Biochemist: The target is an AlpA family transcriptional regulator from Desulfovibrionaceae: MHVDAYADLEKTLPPILSRTEVPKLTGGLISAGRLANLDCEGKGPRRITLGRKVGYTRADFIAWMRSRGGQSEAEG

The starting antibody Fv, numbered sequentially along each chain, is: VH: QVQLQESGPGLVKPSQTLSLTCSFSGFSLSDYSNALGWIRQPSGKGLEWLAHIEGDDTIWYNPSLKSRLTISKDTSKNQVSLKITSVTAADTAVYFCAHLDLDVLSFDYWGQGTLVTVSS VL: DIQMTQSTSSLSASVGDRVTITCRASQSINNHLNWYQQKPGKAVKLLIYYASNLESGVPSRFSGSGSGTDYTLTISSLQQEDFATYFCQQTHRQPTTFGQGTKLEIK

This is the structural model for those sequences.
């Protein structure tokens, strides 16, 4: 995934993303279950909660995506 | 309202493939917020998670059993199936299907369970 | 894999008693812990999620507490319908794992 792709994604994402809507918002790049497991391991984006619902600010989610995306270009 | 019902063969011979079906209603497994999994319980023992499948077709298997497990869904029939190959007596258990809430990773709705016995 | 241990396999109590059931994880699980109730012939019921949050429709006499590796389920005043087997579950790391269960019996 290109750095430019993250910039375009940042322009279209809502200010707060629900975890369960992330697959739709990212074209299926990451599932809700994967985010949940990463979050439980302390490896996910900084989260916000409202009752039992989990979400992320756009800024935190994009920063998290960029840190992982830099890995995909050079890494296997 | 959410309902889940397991069906299975009752009796399976060692080395055969065990096939289970979960029929559900009250939610759609085309909805990315939903997941459905399989948990088993040998008589008088604890629960063991086997697998689950998410609305976006993402699949998770218990690594200790992964080589023998296949989970699949048929969203048009509201069914999820589990196959376990090369069964032994250790696979004798009550098999449950359950809905997984992906926000909290809890199994919030369960079926009644179906007993499968592996015996000659 | 994270092992979940419920050191008491069976526990006898009377209606009205305060009951505690314990669950220990083999490593810290940061409150990623659920509690379930199982009765013979009935669907398993979720009671508590994230260590201390009461599931909707569960009576307020149930509560959960703990941190790190040590967690408890408390029933403040035991009712006849509470005689069941109780399981904890960790969701901190795949594969998710359950305790062996604690059977709560009428005294």
């Amino acid at each position: 995934m290109h750095v430019d792709a993250y910039a375009d994604l940042e322009k279209t994402l809502p200010p707060i993303l629900s975890r369960t809507e992330v697959p739709k918002l990212t074209g299926g790049l990451i599932s809700a279950g994967r985010l949940a497991n990463l979050d439980c391991e302390g490896k996910g984006p900084r989260r916000i909660t409202l009752g039992r619902k989990v979400g992320y600010t756009r800024a935190d989610f994009i920063a998290w995506m960029r840190s992982r995306g830099g890995q995909s270009e050079a890494e296997g | 309202q959410v309902q889940l019902q397991e069906s299975g063969p009752g009796l399976v011979k060692p080395s055969q493939t065990l096939s289970l079906t979960c029929s559900f209603s009250g939610f759609s497994l085309s909805d990315y917020s939903n997941a459905l999994g399989w948990i088993r319980q040998p008589s008088g023992k604890g629960l063991e998670w086997l697998a689950h499948i998410e609305g976006d077709d993402t699949i998770w298997y218990n690594p200790s059993l992964k080589s023998r497990l296949t989970i699949s869904k048929d969203t048009s029939k509201n069914q999820v199936s589990l196959k376990i190959t090369s069964v032994t007596a250790a696979d004798t258990a009550v098999y449950f299907c359950a809905h997984l809430d992906l926000d909290v990773l809890s199994f919030d709705y369960w079926g009644q369970g179906t007993l499968v016995t592996v015996s000659s | 894999d994270i092992q979940m241990t419920q050191s008491t396999s069976s526990l006898s109590a009377s209606v009205g008693d305060r009951v505690t059931i314990t669950c220990r994880a083999s490593q810290s699980i940061n409150n990623h812990l659920n509690w379930y109730q199982q009765k013979p012939g009935k669907a398993v019921k979720l009671l508590i999620y994230y260590a201390s949050n009461l599931e909707s429709g569960v009576p307020s006499r149930f509560s959960g507490s703990g941190s790190g590796t040590d967690y408890t389920l408390t029933i403040s005043s035991l009712q006849q319908e509470d005689f069941a087997t109780y399981f904890c579950q960790q969701t901190h790391r795949q594969p998710t794992t359950f305790g062996q269960g604690t059977k709560l019996e009428i005294k």

Structural biologist: All structures and binding outcomes here are computational estimates, not measurements.

Biochemist: Heavy-chain L105 rests against target A36. Would you expect L105E to help engage the target?

Structural biologist: No, it is predicted to hinder engagement severely. The mutant has no reliable pose, but the likely problem is putting a charge against alanine's nonpolar methyl group.

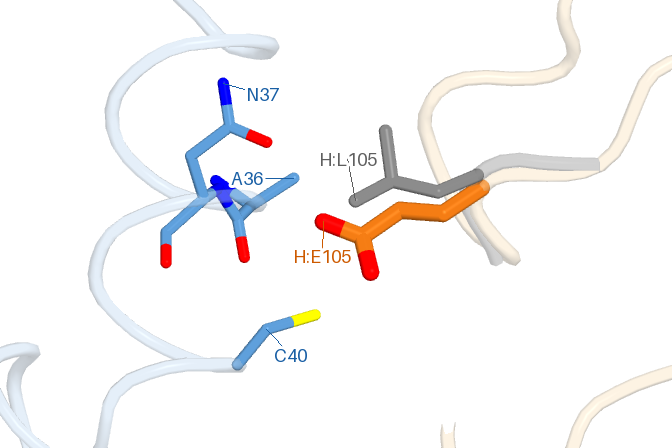
Heavy-chain L105E is overlaid on the earlier pose near target A36, N37 and C40, with the old side chain gray, the new one orange and target residues blue. These views use one predicted model apiece and draw its polar contacts as dashes; the text follows the consensus of the predictions, so the two can differ.

Biochemist: Light-chain H32 touches target C40, and light-chain E55 forms a salt bridge with target R52. Does H32Y/E55N improve binding, or is it a liability?

Structural biologist: It's a major predicted liability, leaving no dependable pose. Asparagine cannot keep the salt bridge, and tyrosine may crowd target C40, but their effects can't be separated.

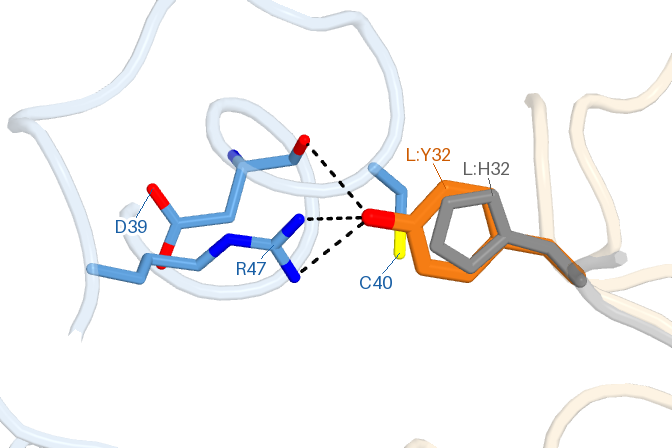
Light-chain H32Y is shown with target D39, C40 and R47.

Biochemist: Heavy-chain L100 makes no consistent target contact. Is the binder improved by L100R?

Structural biologist: It appears not; predicted binding hardly changes, so the starting design stays. Light-chain Q94 picks up target N37, but the arginine finds no lasting partner, which probably explains the indifference.

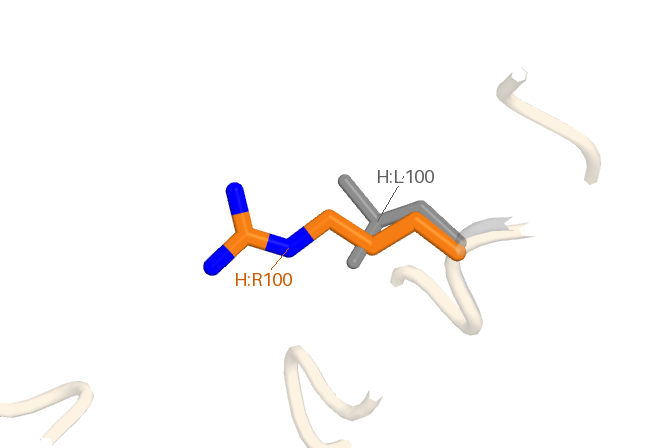
Heavy-chain L100R is shown with no target residue close enough to draw.

Biochemist: Heavy-chain E54 hydrogen-bonds to the target's G33 backbone, and light-chain framework residue Y49 lies against target R52. Is E54D/Y49G a neutral change?

Structural biologist: No, it's computed to be detrimental. Aspartate keeps the hydrogen bond, but glycine loses the contact and the pose shifts. Heavy-chain contacts rearrange around target S31 to N37, and heavy-chain D101 loses its salt bridge to target R52. Either a shorter acid or a missing ring could cause that movement.

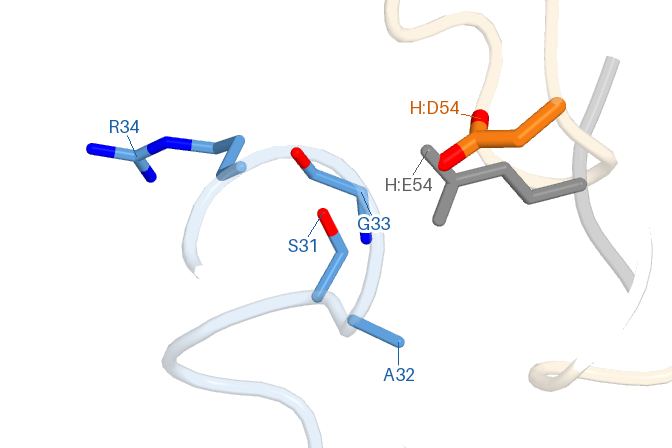
Heavy-chain E54D is shown with target S31, A32, G33 and R34.

Biochemist: Heavy-chain Y32 sits against target P23 and K24. Is Y32F harmful or helpful to the complex?

Structural biologist: Neither; the prediction is roughly neutral, and it isn't kept. Phenylalanine retains only the target P23 contact, suggesting that the hydroxyl adds little.

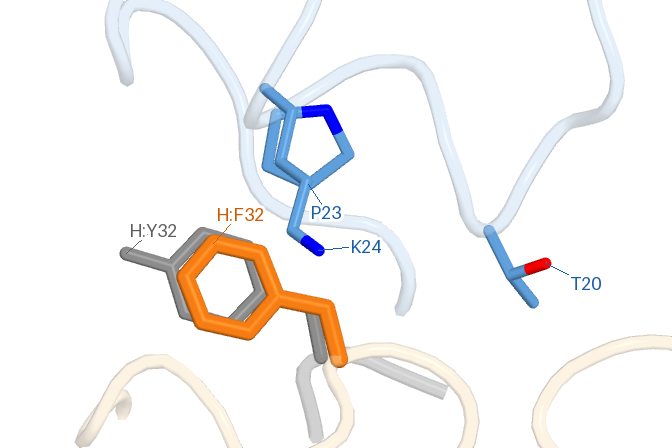
Heavy-chain Y32F is shown with target T20, P23 and K24.

Biochemist: Heavy-chain W60, in CDR-H2, leans on target R34. Is W60D an upgrade over the current lead?

Structural biologist: Yes, it's a predicted upgrade and becomes the current lead. Aspartate forms a salt bridge with target R34, which also gains contact with heavy-chain T58 and a hydrogen bond to the heavy-chain I59 backbone. Light-chain Q94 meets target N37. A small, oppositely charged partner probably suits the arginine better than a bulky ring.

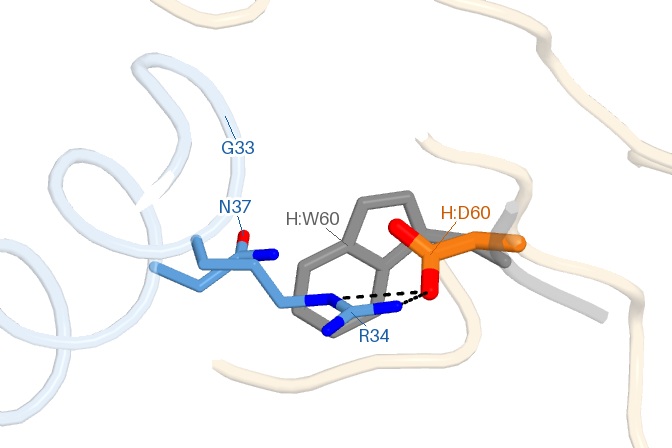
Heavy-chain W60D is shown with target G33, R34 and N37.

Biochemist: Light-chain H32, in CDR-L1, now both touches target C40 and hydrogen-bonds to its backbone. Would you expect H32N to help?

Structural biologist: Yes, it is expected to help, and it carries forward. Asparagine keeps both interactions, although heavy-chain I59 loses its bond to target R34. A compact amide may fit more comfortably, but the contacts don't explain the gain.

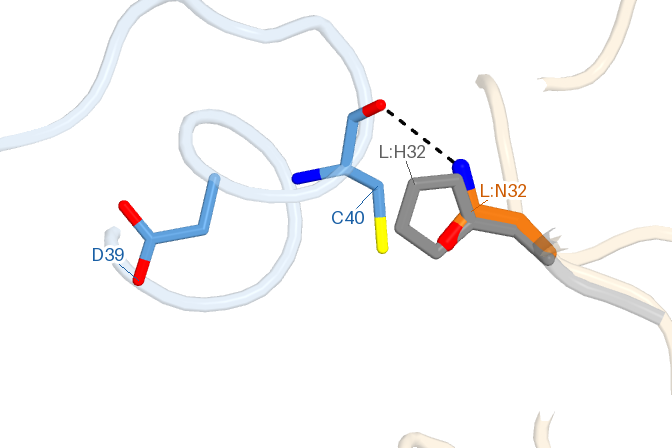
Light-chain H32N is shown with target D39 and C40.

Biochemist: Heavy-chain E54 bonds to the target's G33 backbone, while heavy-chain D56 only grazes target P23 and S31. Does E54T/D56W improve binding, or is it a liability?

Structural biologist: It's modelled as a severe liability, with no trustworthy pose. Threonine may be too short for the hydrogen bond, or tryptophan too large for the space.

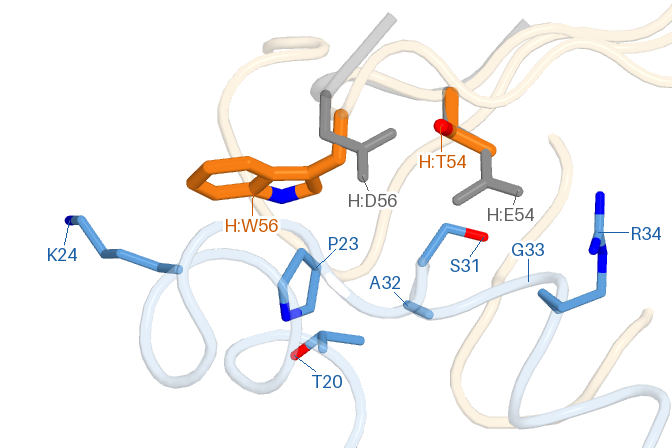
Heavy-chain E54T/D56W is overlaid on the earlier pose near target residues including P23, S31 and G33.

Biochemist: Heavy-chain D103 lies against target K53, forms a salt bridge with it and hydrogen-bonds to the target's V54 backbone, while its own backbone bonds to target R19. Light-chain Y49 contacts target R52. Is the binder improved by D103N/Y49R?

Structural biologist: It appears not; predicted binding worsens. Asparagine keeps only the bond to target R19, and heavy-chain L105 loses contact with target N37. The new arginine still touches target R52. Removing an acid and adding a base could each be costly beside this positively charged patch.

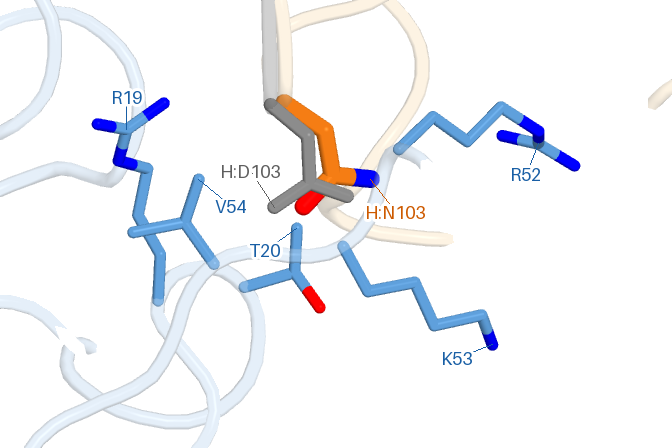
Heavy-chain D103N is shown with target R19, T20, R52, K53 and V54.

Biochemist: Given its hydrogen bond to the target's G33 backbone, is changing heavy-chain E54 alone, to E54Y, neutral?

Structural biologist: No, it's predicted to be detrimental. Tyrosine touches target G33 without the hydrogen bond, and heavy-chain L102 loses contact with target A32. A ring seems a poor replacement for a carboxylate that can accept a backbone hydrogen bond.

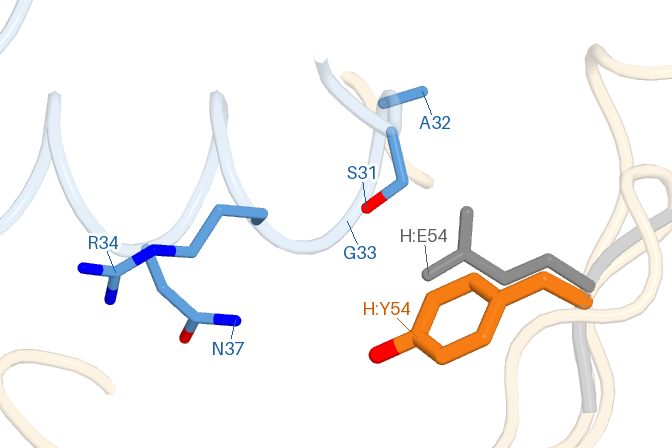
Heavy-chain E54Y is shown with target S31, A32, G33, R34 and N37.

Biochemist: Heavy-chain E54 holds target G33, and heavy-chain D103 engages target R19, K53 and V54. Is E54W/D103Q harmful or helpful?

Structural biologist: Very harmful in the prediction, and no convincing pose emerges. Both substitutions remove carboxylates that make specific polar contacts, so the losses may compound.

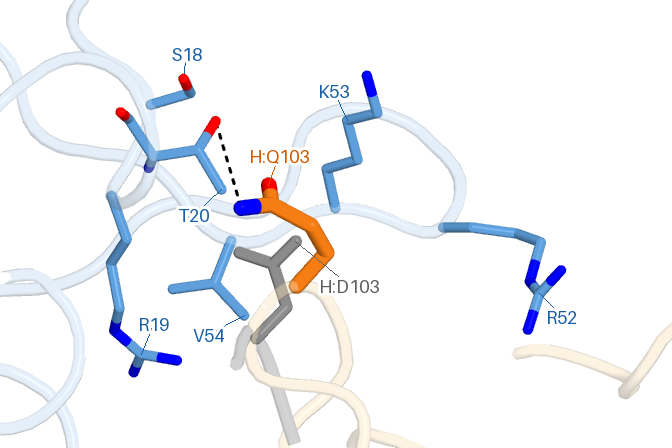
Heavy-chain D103Q is shown with target residues including R19, K53 and V54.

Biochemist: Heavy-chain S33 touches target T20, and heavy-chain V104 rests on target R52. Is S33A/V104T an upgrade over the current lead?

Structural biologist: Yes, it's a computed upgrade, and both substitutions are kept. Alanine maintains its contact, threonine only brushes target R19 and R52, and heavy-chain D108 gains a salt bridge to target R52. That added charge pairing may explain the benefit, though neither substitution can be credited alone.

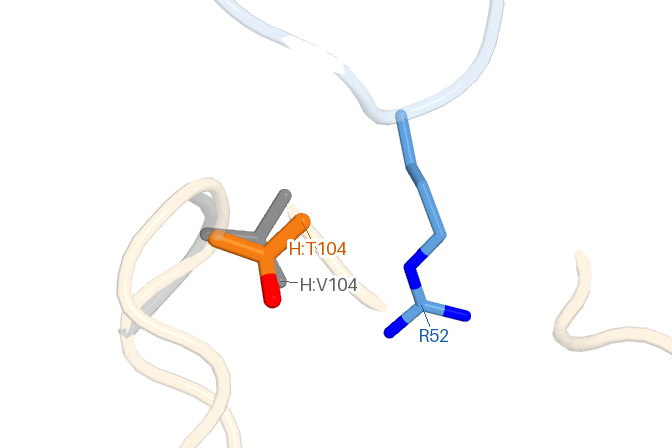
Heavy-chain V104T is shown with target R52.

Biochemist: Heavy-chain D101 forms a salt bridge with target R52, which light-chain Y49 also touches. Would you expect D101E/Y49K to help engagement?

Structural biologist: No, it is expected to hinder it greatly. Glutamate makes no stable contact, and lysine scarcely reaches target R52. Heavy-chain D108 loses its salt bridge too, and heavy-chain T58 leaves target R34. The longer acid, the added positive charge or both probably disrupt the network around target R52.

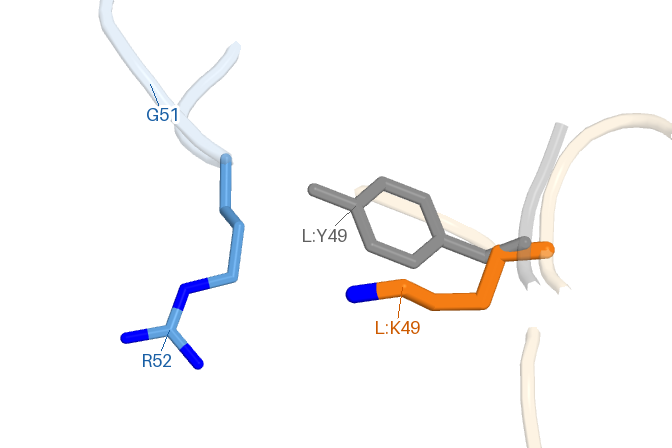
Light-chain Y49K is shown with target G51 and R52.

Biochemist: Heavy-chain A33 contacts target T20, and light-chain R93 now forms a salt bridge with target E41. Does A33T/R93G improve binding, or is it a liability?

Structural biologist: It's a large predicted liability, and the mutant cannot be placed reliably. Glycine gives up the charge pair and may loosen CDR-L3, while branched threonine could crowd target T20.

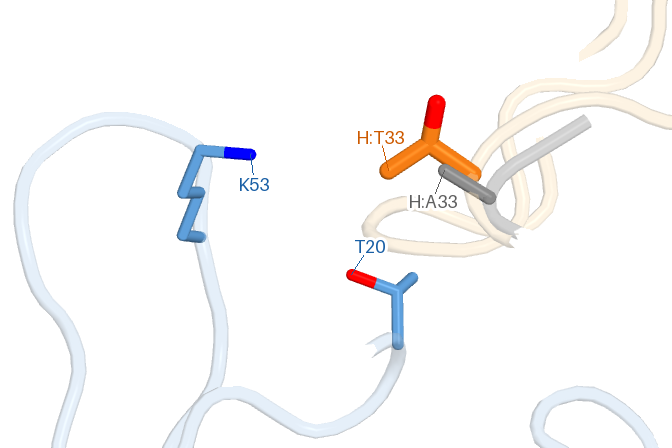
Heavy-chain A33T is shown with target T20 and K53.

Biochemist: Staying with light-chain R93 and its salt bridge to target E41, is the binder improved by R93Y?

Structural biologist: It appears not; modelled binding worsens. Tyrosine only skims target E41. Heavy-chain E54 also loses a hydrogen bond to target S31, and heavy-chain T58 loses contact with target R34. This single substitution suggests that the positive charge matters.

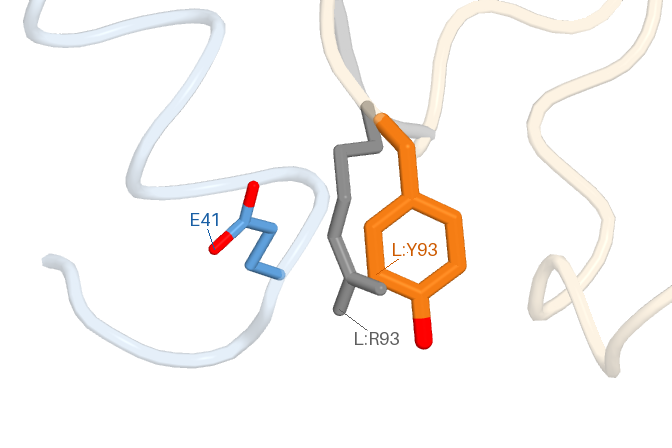
Light-chain R93Y is shown with target E41.

Biochemist: Heavy-chain Y32 lies against target P23 and K24, while light-chain T91 lightly touches target C40. Is Y32L/T91Q neutral for binding?

Structural biologist: Yes, it's predicted to be about neutral, and the current lead stays. Leucine keeps both contacts, glutamine remains marginal, and heavy-chain T104 settles against target R52. The target's P23 surface apparently accepts nonpolar packing without an aromatic ring.

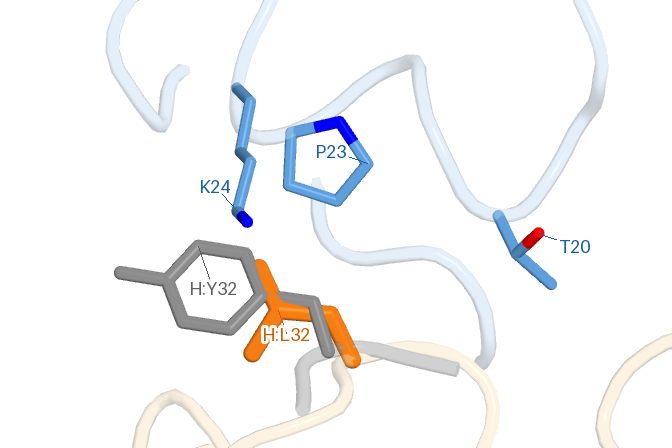
Heavy-chain Y32L is shown with target T20, P23 and K24.

Biochemist: Which design comes out best overall?

Structural biologist: The one carrying heavy-chain S33A/W60D/V104T and light-chain H32N. Its predicted binding is far better than the starting design's, with moderate confidence in the interface.

Its sequence is: VH: QVQLQESGPGLVKPSQTLSLTCSFSGFSLSDYANALGWIRQPSGKGLEWLAHIEGDDTIDYNPSLKSRLTISKDTSKNQVSLKITSVTAADTAVYFCAHLDLDTLSFDYWGQGTLVTVSS VL: DIQMTQSTSSLSASVGDRVTITCRASQSINNNLNWYQQKPGKAVKLLIYYASNLESGVPSRFSGSGSGTDYTLTISSLQQEDFATYFCQQTHRQPTTFGQGTKLEIK

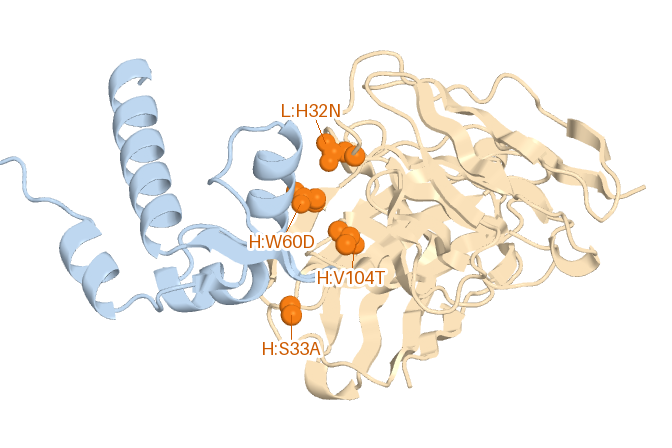
The whole final complex is shown with the target pale blue, the binder pale orange and side chains that differ from the start as orange spheres.

Biochemist: What does this target want from a binder?

Structural biologist: The predictions favor acids facing its basic residues: heavy-chain D101 and D108 and light-chain E55 around target R52, and heavy-chain D103 at target K53. Aspartate also beats tryptophan at heavy-chain 60, although its salt bridge to target R34 is not among the final model's contacts. Target E41 calls for the opposite charge, supplied by light-chain R93.

They also favor hydrogen bonds to the target's backbone, from heavy-chain E54 at G33 and light-chain N32 and H92 at C40, while the heavy-chain L102 and D103 backbones hold target R19. Packing comes from heavy-chain L105 on target A36, light-chain Y49 on target R52, small heavy-chain A33 on target T20, and a ring or leucine at heavy-chain 32 on target P23.

They argue against an acid at heavy-chain 105, a ring at heavy-chain 54 and losing the charge at light-chain 93. Less certainly, because the evidence comes from paired substitutions, they disfavor neutralizing or lengthening the acids around target R52 and K53, or replacing light-chain Y49 with glycine or a positive side chain.